Mutational analysis of a minibinder against ribosome-binding factor A

The site on ribosome-binding factor A from Chloroflexota posed a problem of mixed chemistry. A binder had to cover a helix bearing both nonpolar side chains and histidines, while accommodating an adjoining loop and strands with polar, charged and aromatic groups. No experimental measurements were involved: all structures and binding effects were computational predictions.

Target sequence: MARTREISKQRIQEGLHQVLADLLRLELRDERLQFVTITSVALDAALATAEVWVCAPAGKPNLQSKILAALDENSPLLRRELAARVRLRRIPALRFRWDPAPDHAAHMEDLIASLPDAHA

Starting 86-residue minibinder: QSPSLKSLKVEFELVRKFLRKLKELIEKKGKEKAKEYFDEAEEGVKYAEEMKKEFRKRHPELAGELDEIAEELRSLFEELERLLNQ

Structure prediction before any mutation:
Amino acid sequence: MARTREISKQRIQEGLHQVLADLLRLELRDERLQFVTITSVALDAALATAEVWVCAPAGKPNLQSKILAALDENSPLLRRELAARVRLRRIPALRFRWDPAPDHAAHMEDLIASLPDAHA
Amino acid sequence: QSPSLKSLKVEFELVRKFLRKLKELIEKKGKEKAKEYFDEAEEGVKYAEEMKKEFRKRHPELAGELDEIAEELRSLFEELERLLNQ
Repeated sequence: MARTREISKQRIQEGLHQVLADLLRLELRDERLQFVTITSVALDAALATAEVWVCAPAGKPNLQSKILAALDENSPLLRRELAARVRLRRIPALRFRWDPAPDHAAHMEDLIASLPDAHA
Repeated sequence: QSPSLKSLKVEFELVRKFLRKLKELIEKKGKEKAKEYFDEAEEGVKYAEEMKKEFRKRHPELAGELDEIAEELRSLFEELERLLNQ
């Protein structure tokens, strides 16, 4: 019997997240992706598109665009490897998005460190 | 917790810490040293509100876990705004 749509979608998202993380760590040889972390995977309601949110340690100003380009370049390979590892009738298209929260957290830590000490 | 939720909680907690320290700076050292940080305080709260909005779209079942701290951020900012504009 088919599971409820929300439970099935959550399970599929978790499976995609795990397999994609493993592929990035173990199978891809693109040096631009060496330190990339997948923070979230969100499927649309039709299960046709997966938004894959990523981050990396802070670096040079254009690091974000280089990483997103590298992920797009590797998307056909990632989809083929997903097809071999997950039990889905159709592998969703992958849309890679930058997760700004880790970068902003680092920015906030820097701001906090820059504040004059109120008790000095 | 999902990685995205964990990251947002850390982010919101850091914004809260920043706002609290900025308030303390105003109280102890006066508002002149604090004025240069007002734009960053405003941007931090606006960012948190937008990230909560986007997170709700992706994970509506978890979005409520951010509500209390987001309201606290708004309240802290409104207080800072009053203190700096007196």

Each variant was made from, and compared with, the best design so far. All mutations were in the binder.

1. Glu24Asp, in helix 1, was predicted to be neutral. Glutamate had rested against target Ala118 and His119 and hydrogen-bonded to the histidine, whereas the shorter aspartate hardly reached either. These loop contacts apparently contributed little, and the starting design was retained.

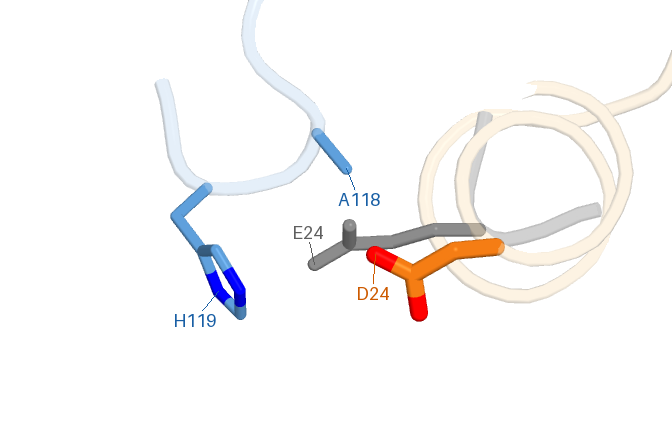
Glu24Asp is shown with the old side chain in gray, the new one in orange, and target Ala118 and His119 in blue. Each close-up shows one of several predicted models, with close polar atoms joined by dashes; the text follows the consensus of the predictions, so the two can differ.

2. Tyr47Thr, in helix 2, was predicted to stabilize the complex and was carried forward. Threonine kept contact with target His104 but gave up tyrosine's packing on Pro100 and its hydrogen bonds to the Pro100 and Ala101 backbone. Binder Met51 gained contacts with target Ala101 and His104, suggesting that removing the ring let this neighbor settle closer.

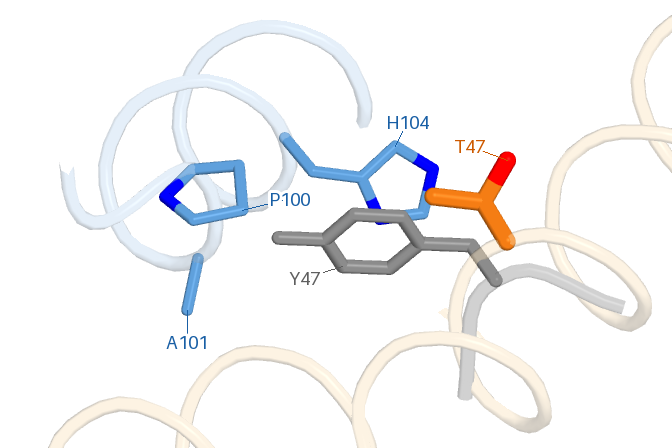
Tyr47Thr is shown with target Pro100, Ala101 and His104.

3. Arg58Leu, in helix 2, had a neutral predicted effect and was not kept. Both side chains lay against target Trp53, so an aliphatic contact seemed to serve as well without the positive charge.

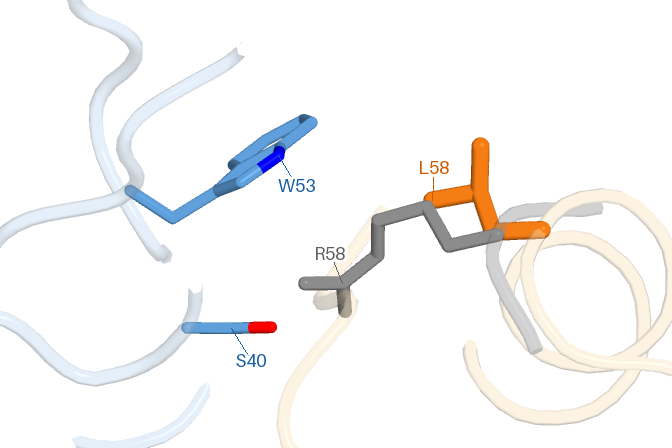
Arg58Leu is shown with target Ser40 and Trp53.

4. Met51Phe, in helix 2, was predicted to be beneficial and gave the best design so far. Phenylalanine touched the same target residues as methionine (Pro100, Ala101 and His104), but its rigid, flat ring may have covered them more effectively. Elsewhere, binder Ser4 gained packing against target Thr39, and binder Glu61 against target Gln10.

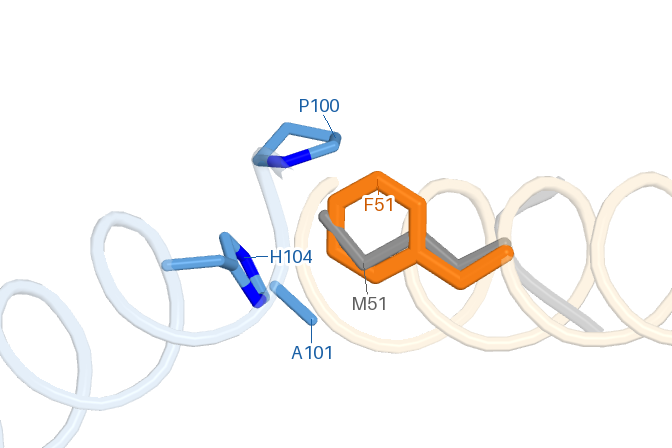
Met51Phe is shown with target Pro100, Ala101 and His104.

5. Ser2Val, Val10Arg and Glu36Lys together were predicted to destabilize the complex and were discarded. In the N-terminal loop, position 2 exchanged a marginal contact with target Thr39 for a backbone hydrogen bond to Trp53. Arg10 in helix 1 formed a new salt bridge with target Glu109, while position 36 in helix 2 still made no lasting contact. Binder Ser4 lost its backbone hydrogen bond and packing with target Thr39, a possible cost that could not be assigned to one mutation.

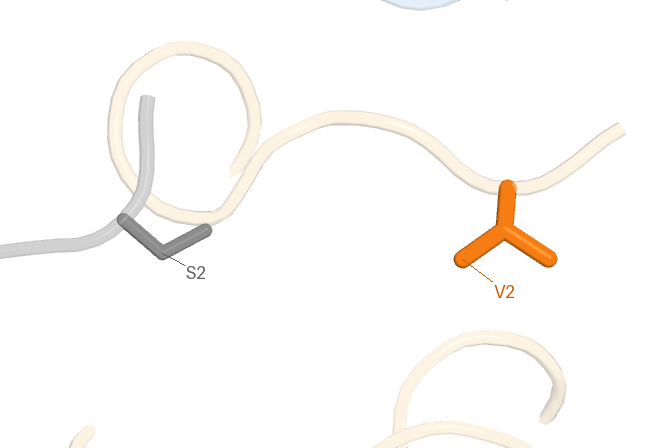
Ser2Val is shown with the old binder superposed on the new pose and no target residue near enough to draw.

6. Val10Arg alone was predicted to be neutral and was not retained. Valine had made no persistent contact, and arginine again paired with target Glu109. The cost of desolvating and ordering the charged groups may have offset their attraction.

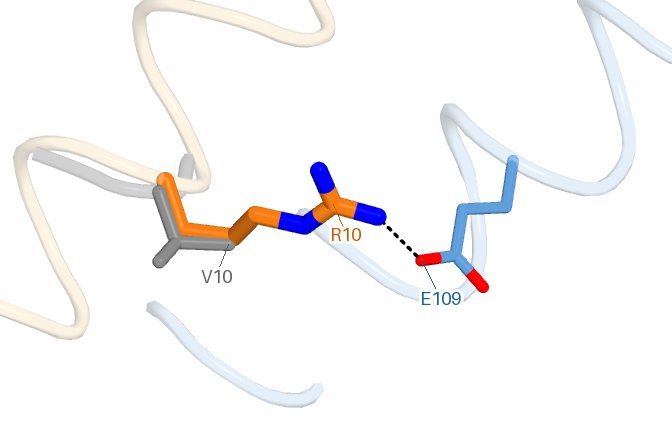
Val10Arg is shown with target Glu109.

7. Leu14Ile, in helix 1, was predicted to be deleterious, so leucine stayed. Isoleucine preserved contacts with target Ala105 and Glu109 and added Met108, but binder Glu40 lost its hydrogen bond to target His107. Branching closer to the backbone may have disturbed the fit between the helices.

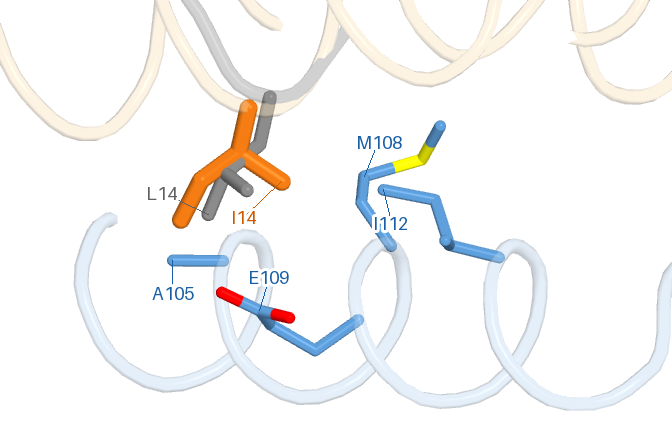
Leu14Ile is shown with target Ala105, Met108, Glu109 and Ile112.

8. The reversion Thr47Tyr was predicted to destabilize the complex and was rejected. Like threonine, tyrosine touched target His104, but it did not recover its original hydrogen bonds. Packing of binder Ser4 and Glu61 against the target also disappeared. As in variant 2, a small residue seemed to fit better beside binder position 51.

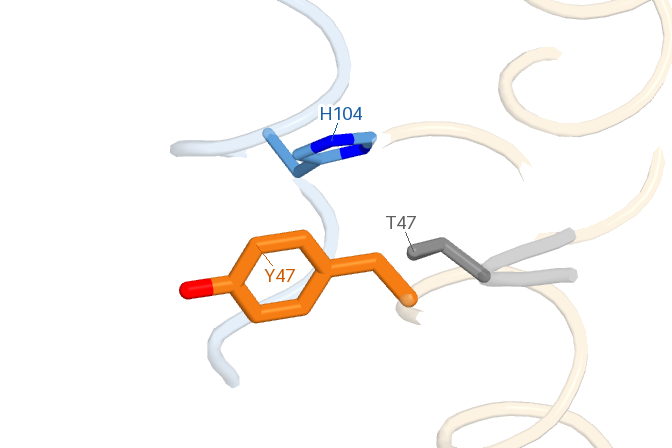
Thr47Tyr is shown with target His104.

9. For Phe51Trp, the predicted effect was deleterious, and phenylalanine was kept. Tryptophan still covered target Pro100, Ala101 and His104, but the binder's N-terminus rearranged: Ser4 left target Thr39, Ser2 made a backbone hydrogen bond to target Trp53, and Pro3 met target Pro100 and Ala101. Binder Glu11 also lost contact with target Ala105. The indole may have been too large for this patch.

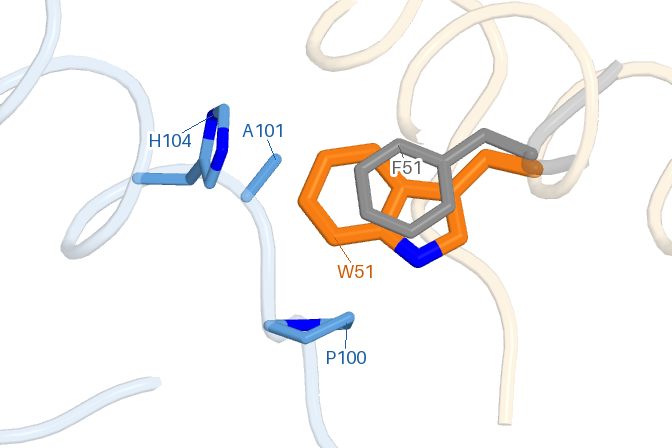
Phe51Trp is shown with target Pro100, Ala101 and His104, with the old binder superposed on the new pose.

10. Glu24Ser was predicted to leave stability essentially unchanged and was not adopted. Serine lost the hydrogen bond to target His119 and only grazed Ala118, again suggesting that these contacts were dispensable.

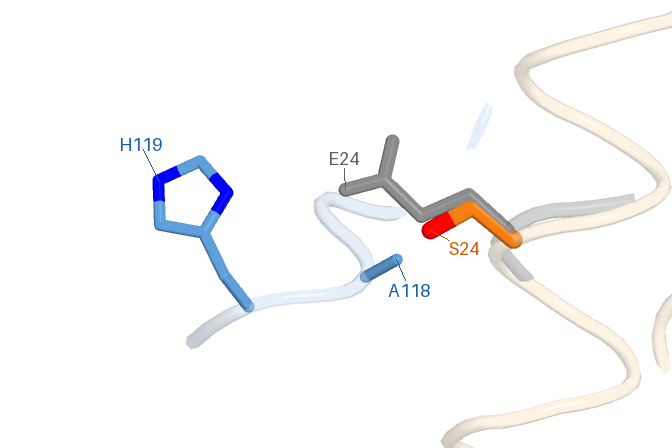
Glu24Ser is shown with target Ala118 and His119.

11. Tyr37Val, Glu54Phe and Arg58Val, all in helix 2, were jointly predicted to be strongly deleterious and were discarded. Phe54 made new contacts with target Trp53 and Pro100, and Val58 kept target Trp53 while adding Ala42. However, Val37 lost tyrosine's hydrogen bond to the target Ser114 backbone and its packing against Leu115 and Pro116. That loss plausibly outweighed the gains, although no variant isolated it.

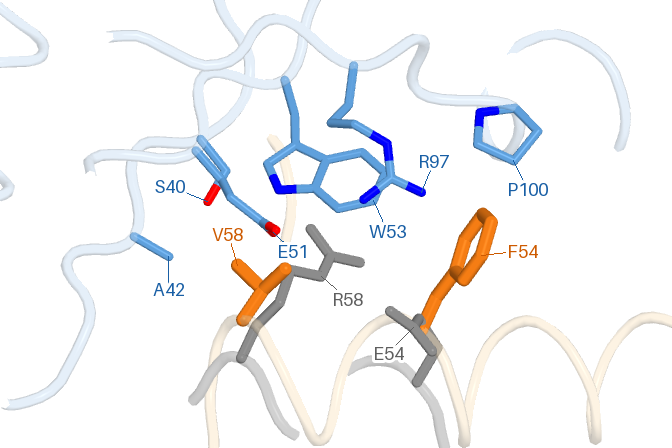
Arg58Val and Glu54Phe are shown with target Ser40, Ala42, Glu51, Trp53, Arg97 and Pro100.

12. Phe18Trp, in helix 1, was predicted to destabilize the complex and was not kept. Both rings contacted the nonpolar patch of target Met108, Leu111, Ile112 and Leu115. Binder Tyr37 lost its hydrogen bond to target Ser114, perhaps a sign that the larger ring strained the surrounding packing.

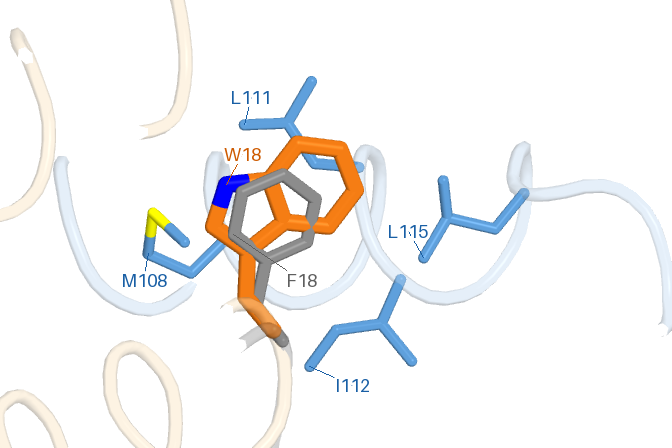
Phe18Trp is shown with target Met108, Leu111, Ile112 and Leu115.

13. Arg58Pro was predicted to be deleterious and was rejected. Proline retained contact with target Trp53 and added Ala42, while binder Glu61 lost target Gln10. Because leucine had been tolerated here, distortion of the helix by proline was a likelier cause than loss of charge.

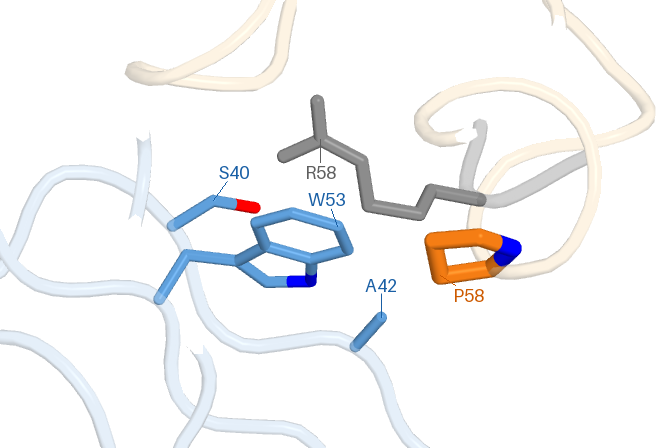
Arg58Pro is shown with target Ser40, Ala42 and Trp53.

14. A neutral effect was predicted for Gly44Asn, in helix 2, and glycine stayed. Asparagine packed against target His104 and Met108, which glycine had scarcely reached, and hydrogen-bonded to His104. Loss of the bond between binder Tyr37 and target Ser114 may have cancelled these gains.

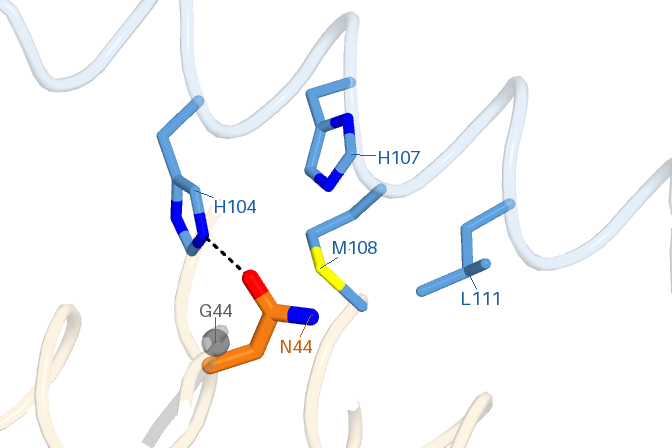
Gly44Asn is shown with target His104, His107, Met108 and Leu111.

15. Glu11Gln, Lys29Tyr and Glu54Tyr together were predicted to destabilize the complex greatly and were dropped. In helix 1, Gln11 kept contacts with target His104 and Ala105 and added a hydrogen bond to the Ala101 backbone. Tyr29 traded contacts with target Ala118 and Ala120 for a hydrogen bond to Asp117, and Tyr54 reached target Trp53. Despite new salt bridges elsewhere, binder Ser4 and Tyr37 lost their hydrogen bonds to the target backbone. The contacts did not identify which mutation was responsible.

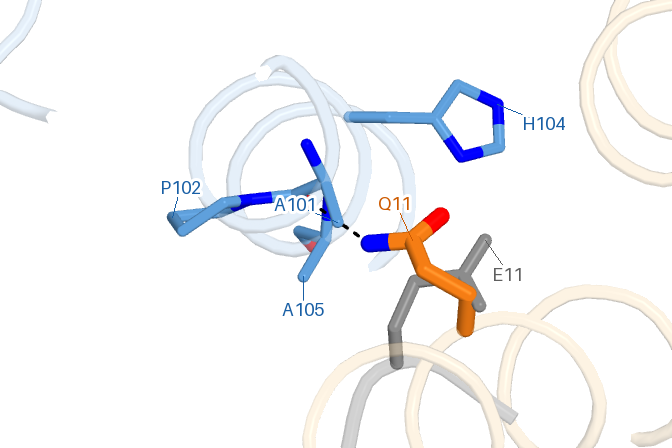
Glu11Gln is shown with target Ala101, Pro102, His104 and Ala105.

16. Ser2Val, Glu11Leu and His59Tyr together were predicted to be strongly beneficial and were carried forward. Leu11 gave up glutamate's hydrogen bond to target His104 but kept packing against His104 and Ala105, probably at a lower desolvation cost. Loop residue Tyr59 replaced histidine's hydrogen bond to target Ser40 with one to Glu51 and lay against Trp53. The pose shifted: binder Val2 made a backbone hydrogen bond to target Trp53, binder Pro3 met target Pro100, and binder Ser4 moved from target Thr39 to Trp53 and Asp99. Binder Arg58 lost its Trp53 contact. No single mutation could be credited, and Ser2Val had made the same bond in the unfavorable variant 5.

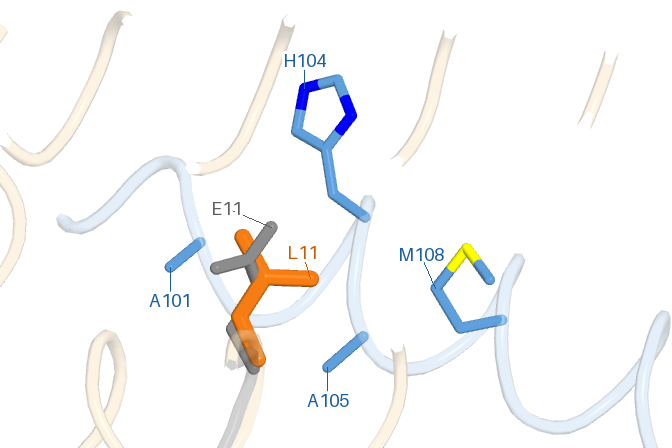
Glu11Leu is shown with target Ala101, His104, Ala105 and Met108, with the old binder superposed on the new pose.

The best design overall was variant 16, which carried Ser2Val, Glu11Leu, Tyr47Thr, Met51Phe and His59Tyr. It was predicted to form a far more stable complex than the starting design, and its interface was modelled with confidence.

Final sequence: QVPSLKSLKVLFELVRKFLRKLKELIEKKGKEKAKEYFDEAEEGVKTAEEFKKEFRKRYPELAGELDEIAEELRSLFEELERLLNQ

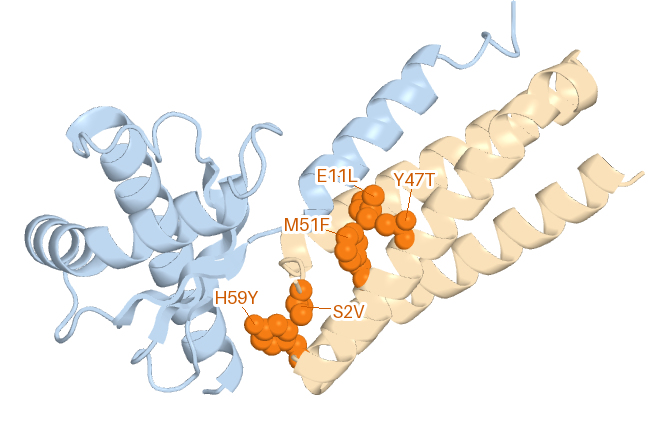
The final complex is shown with the target in pale blue, the binder in pale orange, and side chains that differ from the start as orange spheres.

Overall, the predictions favored well-fitted nonpolar coverage of the target helix. Binder Phe18 covered target Met108, Leu111, Ile112 and Leu115, and binder Leu14 lay against target Ala105 and Glu109. Binder Phe51 covered target Pro100, Ala101 and His104, with a small threonine beside it at position 47. Evidence from combined mutations also supported binder Tyr37 at target Ser114 to Pro116, and binder Val2, Leu11 and Tyr59 as a set that engaged both helix and strands.

The predictions disfavored tryptophan at binder positions 18 and 51, tyrosine at 47, isoleucine at 14 and proline at 58. Position 24 tolerated shorter polar residues, and added polar bonds at 10 and 44 brought no predicted gain. Side chains of suitable size and shape were favored over those that merely added contacts.